Scientist: The target is a lipopolysaccharide-assembly protein from Bacteroidota, or possibly one domain of it: MMKRSTNIAIALLLLLNSCSISYKFSGASIDYNLTKTLQLGHFVNQAPLVYPPLEARFNEALKDMFTRNTRLQFVNQNGDMEIEGEIVGYELTPLAVQEDAFAAETRLTMNVRMRFRNNKIPGQDKEETISANRTFSSNVNLTDVQDQLIKELTDEIVDQIFNTTMANW

The starting minibinder is: SHLSRRERRRLRRILKRILKRSQREFKKLVKRLRKMAKKMSGKMRKKALKMIAELIVPFYYFEIFMQNLINAV

Modelled complex:
Amino acid sequence: MMKRSTNIAIALLLLLNSCSISYKFSGASIDYNLTKTLQLGHFVNQAPLVYPPLEARFNEALKDMFTRNTRLQFVNQNGDMEIEGEIVGYELTPLAVQEDAFAAETRLTMNVRMRFRNNKIPGQDKEETISANRTFSSNVNLTDVQDQLIKELTDEIVDQIFNTTMANW
Amino acid sequence: SHLSRRERRRLRRILKRILKRSQREFKKLVKRLRKMAKKMSGKMRKKALKMIAELIVPFYYFEIFMQNLINAV
């Protein structure tokens, strides 16, 4: 015979999960009465060794993030908020080989410089360098995995740009 | 460049072929070097495996260089 308190506890847990999911996805802290527009600059790839699709994929992912997660309108100038920056690092580093390592690993690191201004709300401006990395087996050709690695690095960095500019004020 | 569209396509195909061949031959080289290192003992094996890992990174930069060259054609 199930107790009534157990049924109430299950129902309460389900309600909390539903509300939590909704609020997490709309996690931006934007005052749309004050800030209506976003001036999103093109992030130029300044890394010494350039993988040609990197710049286009990064800027596409960045624009998609703000399109899907805000109601801000994009403008080319005089934005209420401004985001600009550059891709400044794209580097491969061998990882330490273990004594029994038959397959070593390599780390791909991506670094992005970001500058954020809020022209309507003082005290929010910031400049940061955001970094992400992935490791992969040194047994594979880089050309076979590079597109997937860049997608993962880009998604992580773009997510951090969104969080530091829109969610954690 | 005064290369025709056909000449650019041919050059691009040649460069892609060179890249793929280089990838195959480098993989064979690394496999042979690892087999040789595995036959070594103790500290010498560790040092040899480290040198092989450090060789792979310059080859990845060669892969990026070849991709850039192919895209510029």

How does it sit?

Colleague: Mostly on its second helix. Binder Val57 and Tyr61 meet the target strand around Leu92, Tyr60 and Glu63 lie against target Leu142, and Ile64 and Asn68 reach the target's Leu49 to Pro52 loop. The first helix adds contacts through Gln23, Arg34 and Lys38. All structures and outcomes here are computed, with none measured in an experiment.

Scientist: Is it a worse binder after E63W?

Colleague: Yes, it is predicted to bind far worse. Binder Glu63 rests against target Asn141, Leu142 and Thr143, hydrogen bonding to the backbone of the latter two and to the Thr143 side chain. With tryptophan, the binder cannot be placed reliably. A carboxylate probably suits the exposed backbone at the start of this target helix, as a bulky indole cannot.

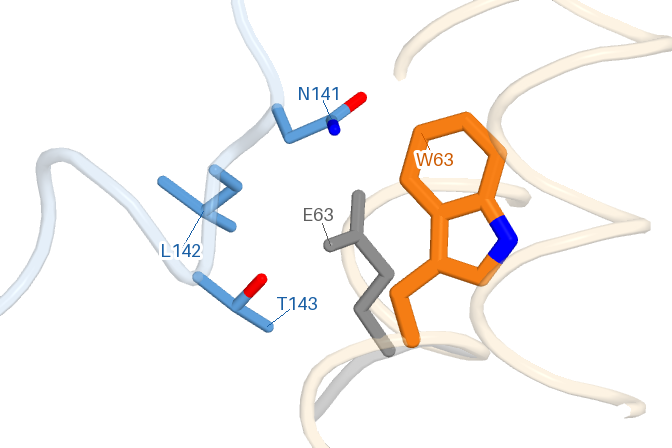
E63W beside target Asn141, Leu142 and Thr143, with the old side chain gray, the new one orange and target residues blue. Throughout, dashed lines are the polar contacts of just the one model drawn; the description keeps to bonds found in a majority of the models.

Scientist: With I64F, is binding tightened or loosened?

Colleague: Loosened, according to the prediction. Binder Ile64 touches target Leu49 and Leu142. Phenylalanine keeps both and also reaches Tyr51, Tyr90, Leu92 and Gln146. The ring may be too large for the space, since touching more residues need not mean fitting better.

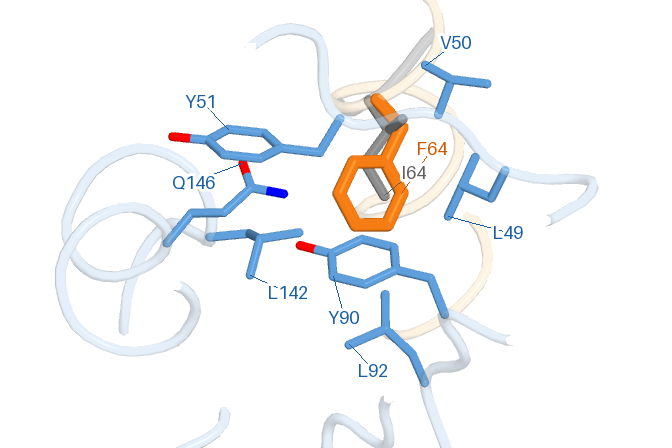
I64F among target Leu49, Tyr90, Leu92 and Leu142.

Scientist: Does the A53F mutant gain or lose affinity?

Colleague: Neither; predicted affinity is about the same. Binder Ala53, on the second helix, only grazes target Pro94 and Val97, while phenylalanine settles against Pro94, Phe102 and Ala103. Binder Tyr60 gains a hydrogen bond to target Thr106, but Val57 and Tyr61 lose their packing with target Leu92, as does Ile56 with target Ser138. The gains and losses may cancel, and the starting design remains the running best.

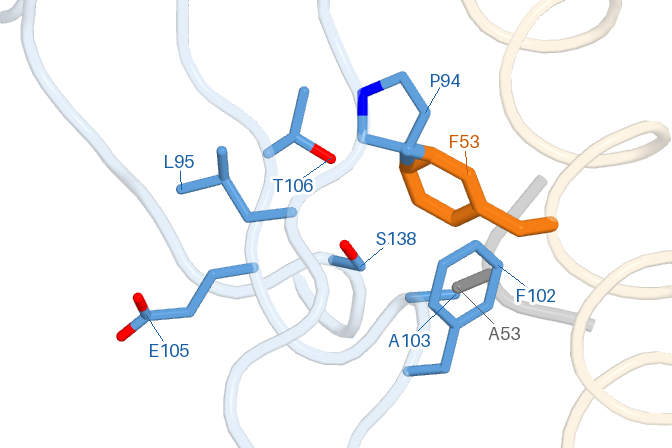
A53F near target Pro94, Phe102 and Ala103.

Scientist: Does Y60I make a worse binder than the running best?

Colleague: Yes, far worse in the model. Binder Tyr60 nestles among target Thr106, Phe136 and Leu142 and hydrogen bonds to the backbone of Ser138 and Val140. The isoleucine mutant has no trustworthy bound arrangement. I infer that this site needs reach and a polar group, and isoleucine offers neither.

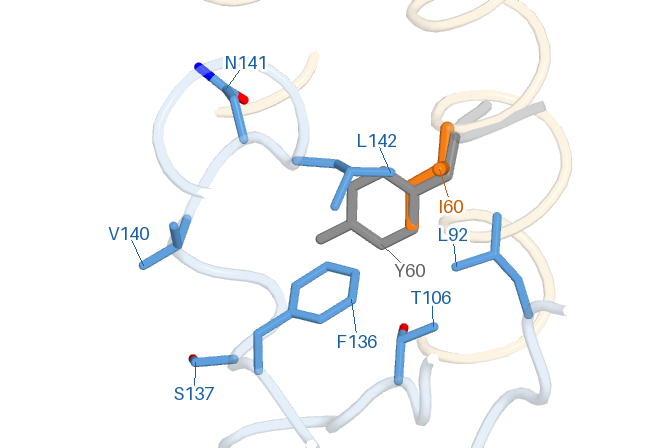
Y60I with target Thr106, Phe136, Val140 and Leu142.

Scientist: Does V57H tighten or loosen binding?

Colleague: It loosens it, by the look of the prediction. Binder Val57 makes nonpolar contact with target Leu92 and Pro94, which histidine trades for a hydrogen bond to the Leu92 backbone. Polar contacts appear elsewhere, including a salt bridge from binder Arg45 to target Glu99, but binder Ile56, Tyr61 and Glu63 each lose packing. The new bonds apparently don't make up for that.

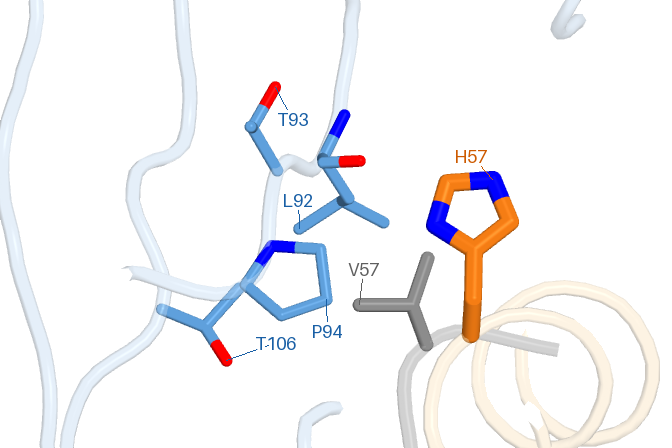
V57H beside target Leu92, Thr93 and Pro94.

Scientist: Is affinity gained or lost with Y60Q?

Colleague: The mutant gains predicted affinity and becomes the running best. Glutamine keeps tyrosine's contacts with target Thr106, Phe136 and Leu142, but hydrogen bonds to Thr106 instead of the Ser138 and Val140 backbone. Its flexible arm and amide tip seem to suit this partly polar site, even though binder Glu63 loses some contact with target Asn141 and Thr143.

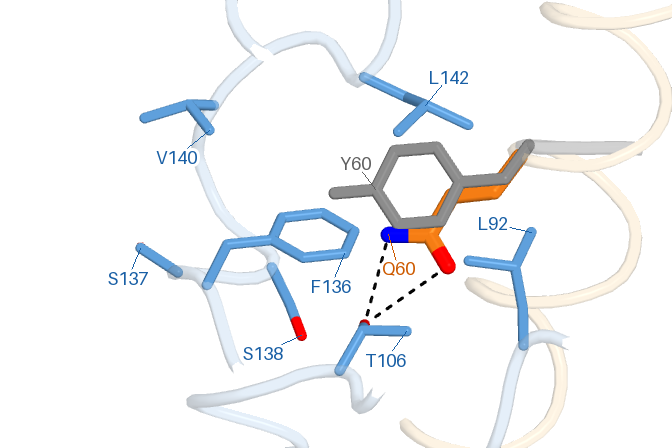
Y60Q among target Thr106, Phe136, Ser138 and Leu142.

Scientist: Is that design a worse binder after Q60H?

Colleague: Yes, it is expected to bind worse, so Gln60 stays. Histidine still touches target Thr106, Phe136 and Leu142, and binder Glu63 regains contact with target Asn141, but the hydrogen bond to Thr106 goes. The rigid ring makes neither glutamine's bond nor tyrosine's, which is the likely cost.

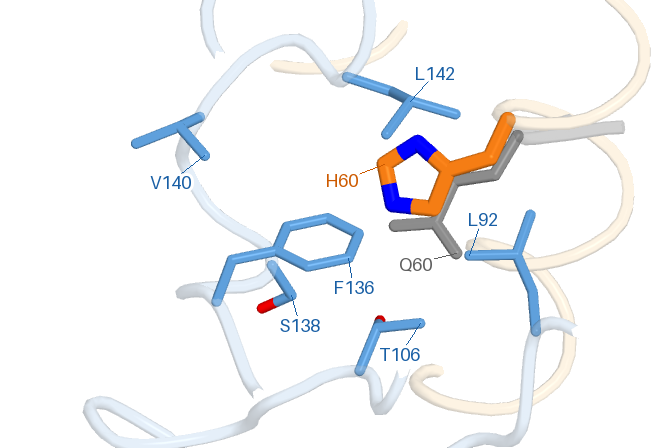
Q60H with target Thr106, Phe136 and Leu142.

Scientist: With K27V, is binding tighter or looser?

Colleague: Looser, as modelled. Binder Lys27, on the first helix, hydrogen bonds to target Asn141, whereas valine makes no lasting contact. The binder's own Leu49 also loses touch with target Ala101. Bridging this gap presumably takes a long, polar side chain.

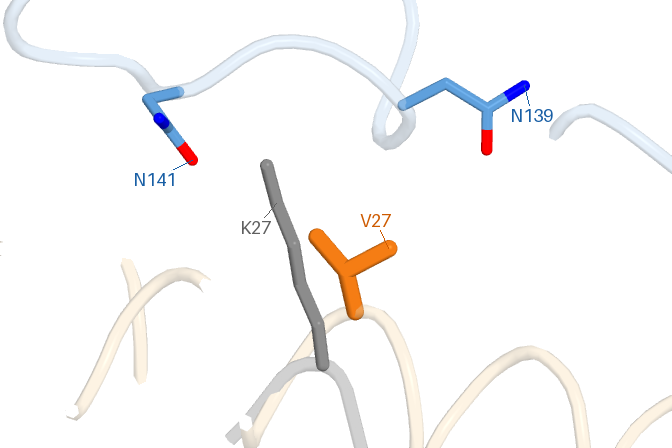
K27V near target Asn139 and Asn141.

Scientist: Does the K38F mutant gain or lose affinity against the running best?

Colleague: Neither; computed affinity is roughly conserved, and the edit isn't kept. Binder Lys38 leans on target Phe102, while phenylalanine leans on Ala101, and binder Leu49 picks up target Val97. It looks like an even exchange at the edge of the interface.

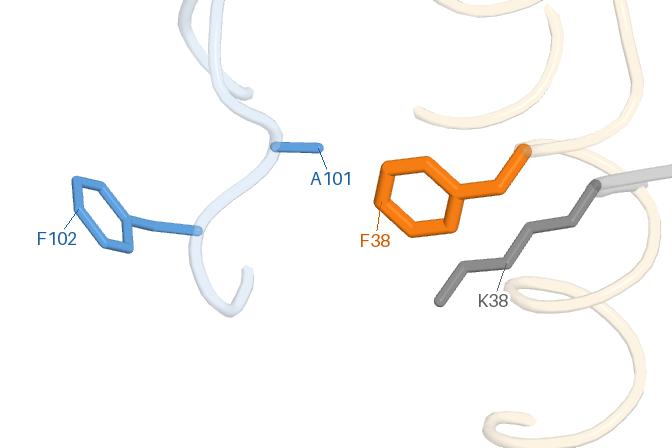
K38F beside target Ala101 and Phe102.

Scientist: Is the binder worse after L19D?

Colleague: Yes, predicted binding is much worse. Binder Leu19, on the first helix, only brushes target Thr143, yet with aspartate the model finds no dependable placement. So faint a contact doesn't explain the loss. Perhaps leucine helps hold the binder's helices together and a charge disrupts that.

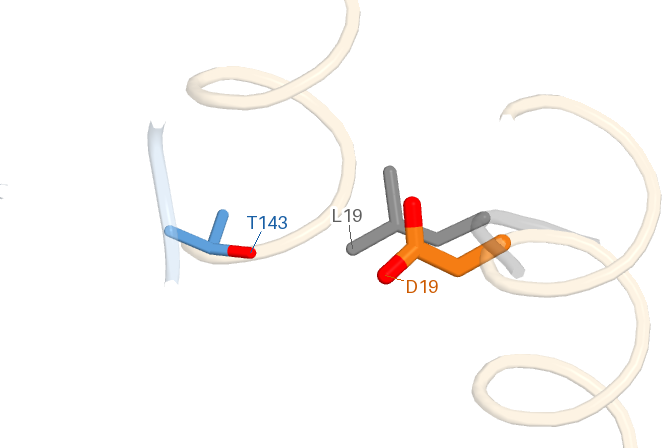
L19D near target Thr143.

Scientist: Is binding tightened or loosened by P58A?

Colleague: Tightened, in the prediction, so it joins Y60Q in the running best. Neither proline nor alanine keeps up any contact with the target here. Further along the second helix, though, binder Gln67 now meets target Tyr51 and Thr143 and hydrogen bonds to Gln146. Proline interrupts a helix's backbone hydrogen bonding, so alanine may let this helix lie better along the target.

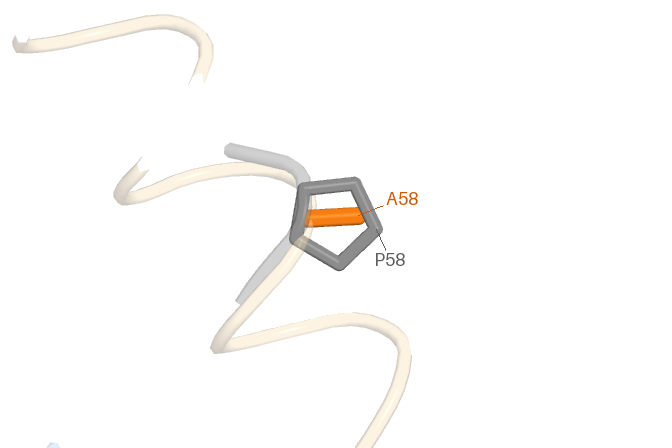
P58A, with no target residue close enough to be drawn.

Scientist: Does N71E gain or lose affinity?

Colleague: It gains computed affinity and is carried forward. Binder Asn71, near the end of the second helix, skims target Tyr51 and Pro52. Glutamate rests against Pro52, and binder Gln67 now does too. No salt bridge appears, so its length or its greater helix preference may matter more than its charge.

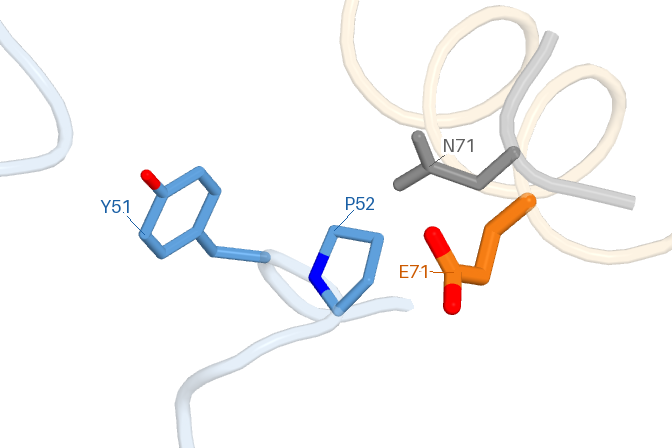
N71E beside target Tyr51 and Pro52.

Scientist: Q60Y restores the original tyrosine. Does that bind worse than the running best?

Colleague: No, it is predicted to bind about the same, and Gln60 stays. Tyrosine swaps the bond to target Thr106 for those to the Ser138 and Val140 backbone, and adds contact with Asn141. Binder Glu63 regains its Asn141 contact and its bond to the Thr143 backbone. Glutamine's earlier advantage thus seems to depend on the rest of the binder, and the contacts don't say why.

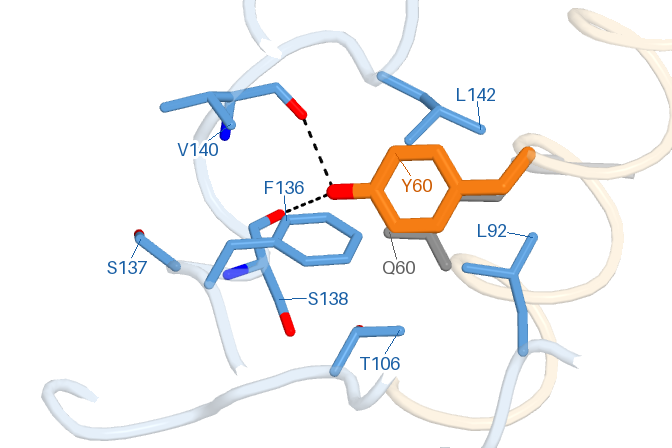
Q60Y among target Thr106, Phe136, Ser138 and Val140.

Scientist: With K46Y, is binding tightened or loosened?

Colleague: Seemingly neither, going by the model, so the lysine stays. Binder Lys46, on the second helix, hardly reaches target Glu99, and tyrosine finds no consistent partner. There appears to be little to gain or lose here.

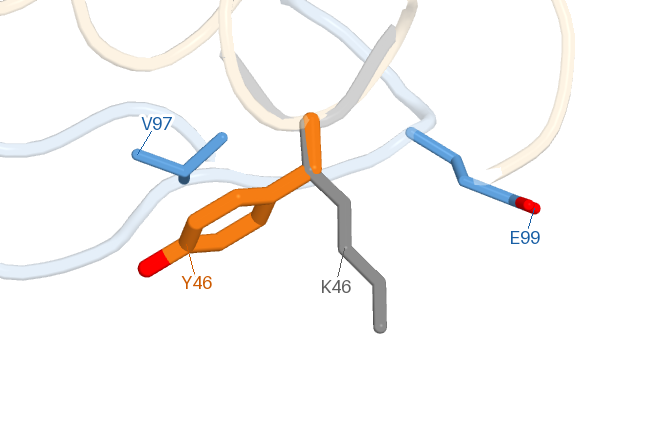
K46Y near target Val97 and Glu99.

Scientist: On the current running best, does I64F gain or lose affinity?

Colleague: It loses a great deal of predicted affinity. Binder Ile64 now fits against target Leu49, Val50 and Leu142. Phenylalanine adds Tyr90, Leu92 and Gln146 but gives up Val50, and binder Val57 loses target Thr93. As before, the ring may be too bulky to let the helix sit properly.

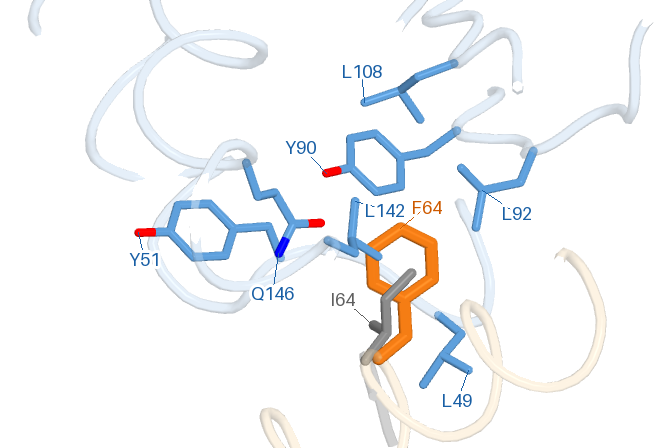
I64F with target Leu49, Tyr90, Leu92, Leu142 and Gln146.

Scientist: Which design is best overall?

Colleague: The P58A/Y60Q/N71E mutant, which has a confidently modelled interface and is predicted to bind far better than the start. Its sequence is: SHLSRRERRRLRRILKRILKRSQREFKKLVKRLRKMAKKMSGKMRKKALKMIAELIVAFQYFEIFMQNLIEAV

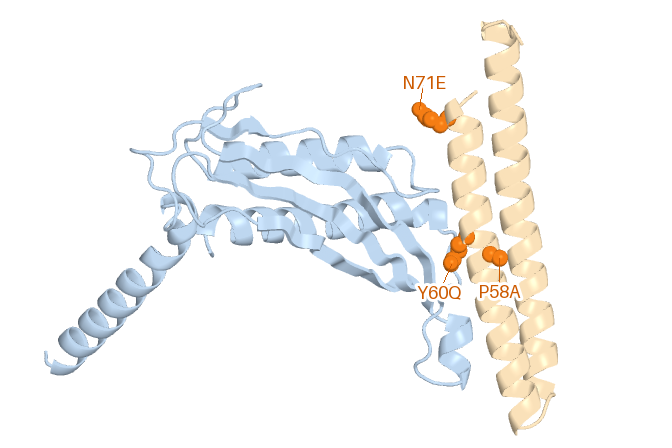
The whole final complex, with the target pale blue, the binder pale orange and the P58A/Y60Q/N71E side chains as orange spheres.

Scientist: So what does this target want from a binder?

Colleague: The predictions favor a second helix that offers moderately sized nonpolar side chains: Val57 against the target's Leu92 to Pro94 strand, and Ile64 against target Leu49, Val50 and Leu142. Between them, binder position 60 does best with a side chain that both packs and hydrogen bonds, either glutamine or tyrosine, while Glu63 engages the target backbone at Leu142. They also favor alanine over proline at binder position 58, glutamate at 71 beside target Pro52, and keeping Leu19 and Lys27 on the first helix.

They argue against tryptophan at 63, phenylalanine at 64, histidine at 57, isoleucine or histidine at 60, valine at 27 and aspartate at 19. Aromatic rings at 38, 46 and 53 bring no clear predicted benefit, so fit and well-placed polar groups appear to count for more than added bulk.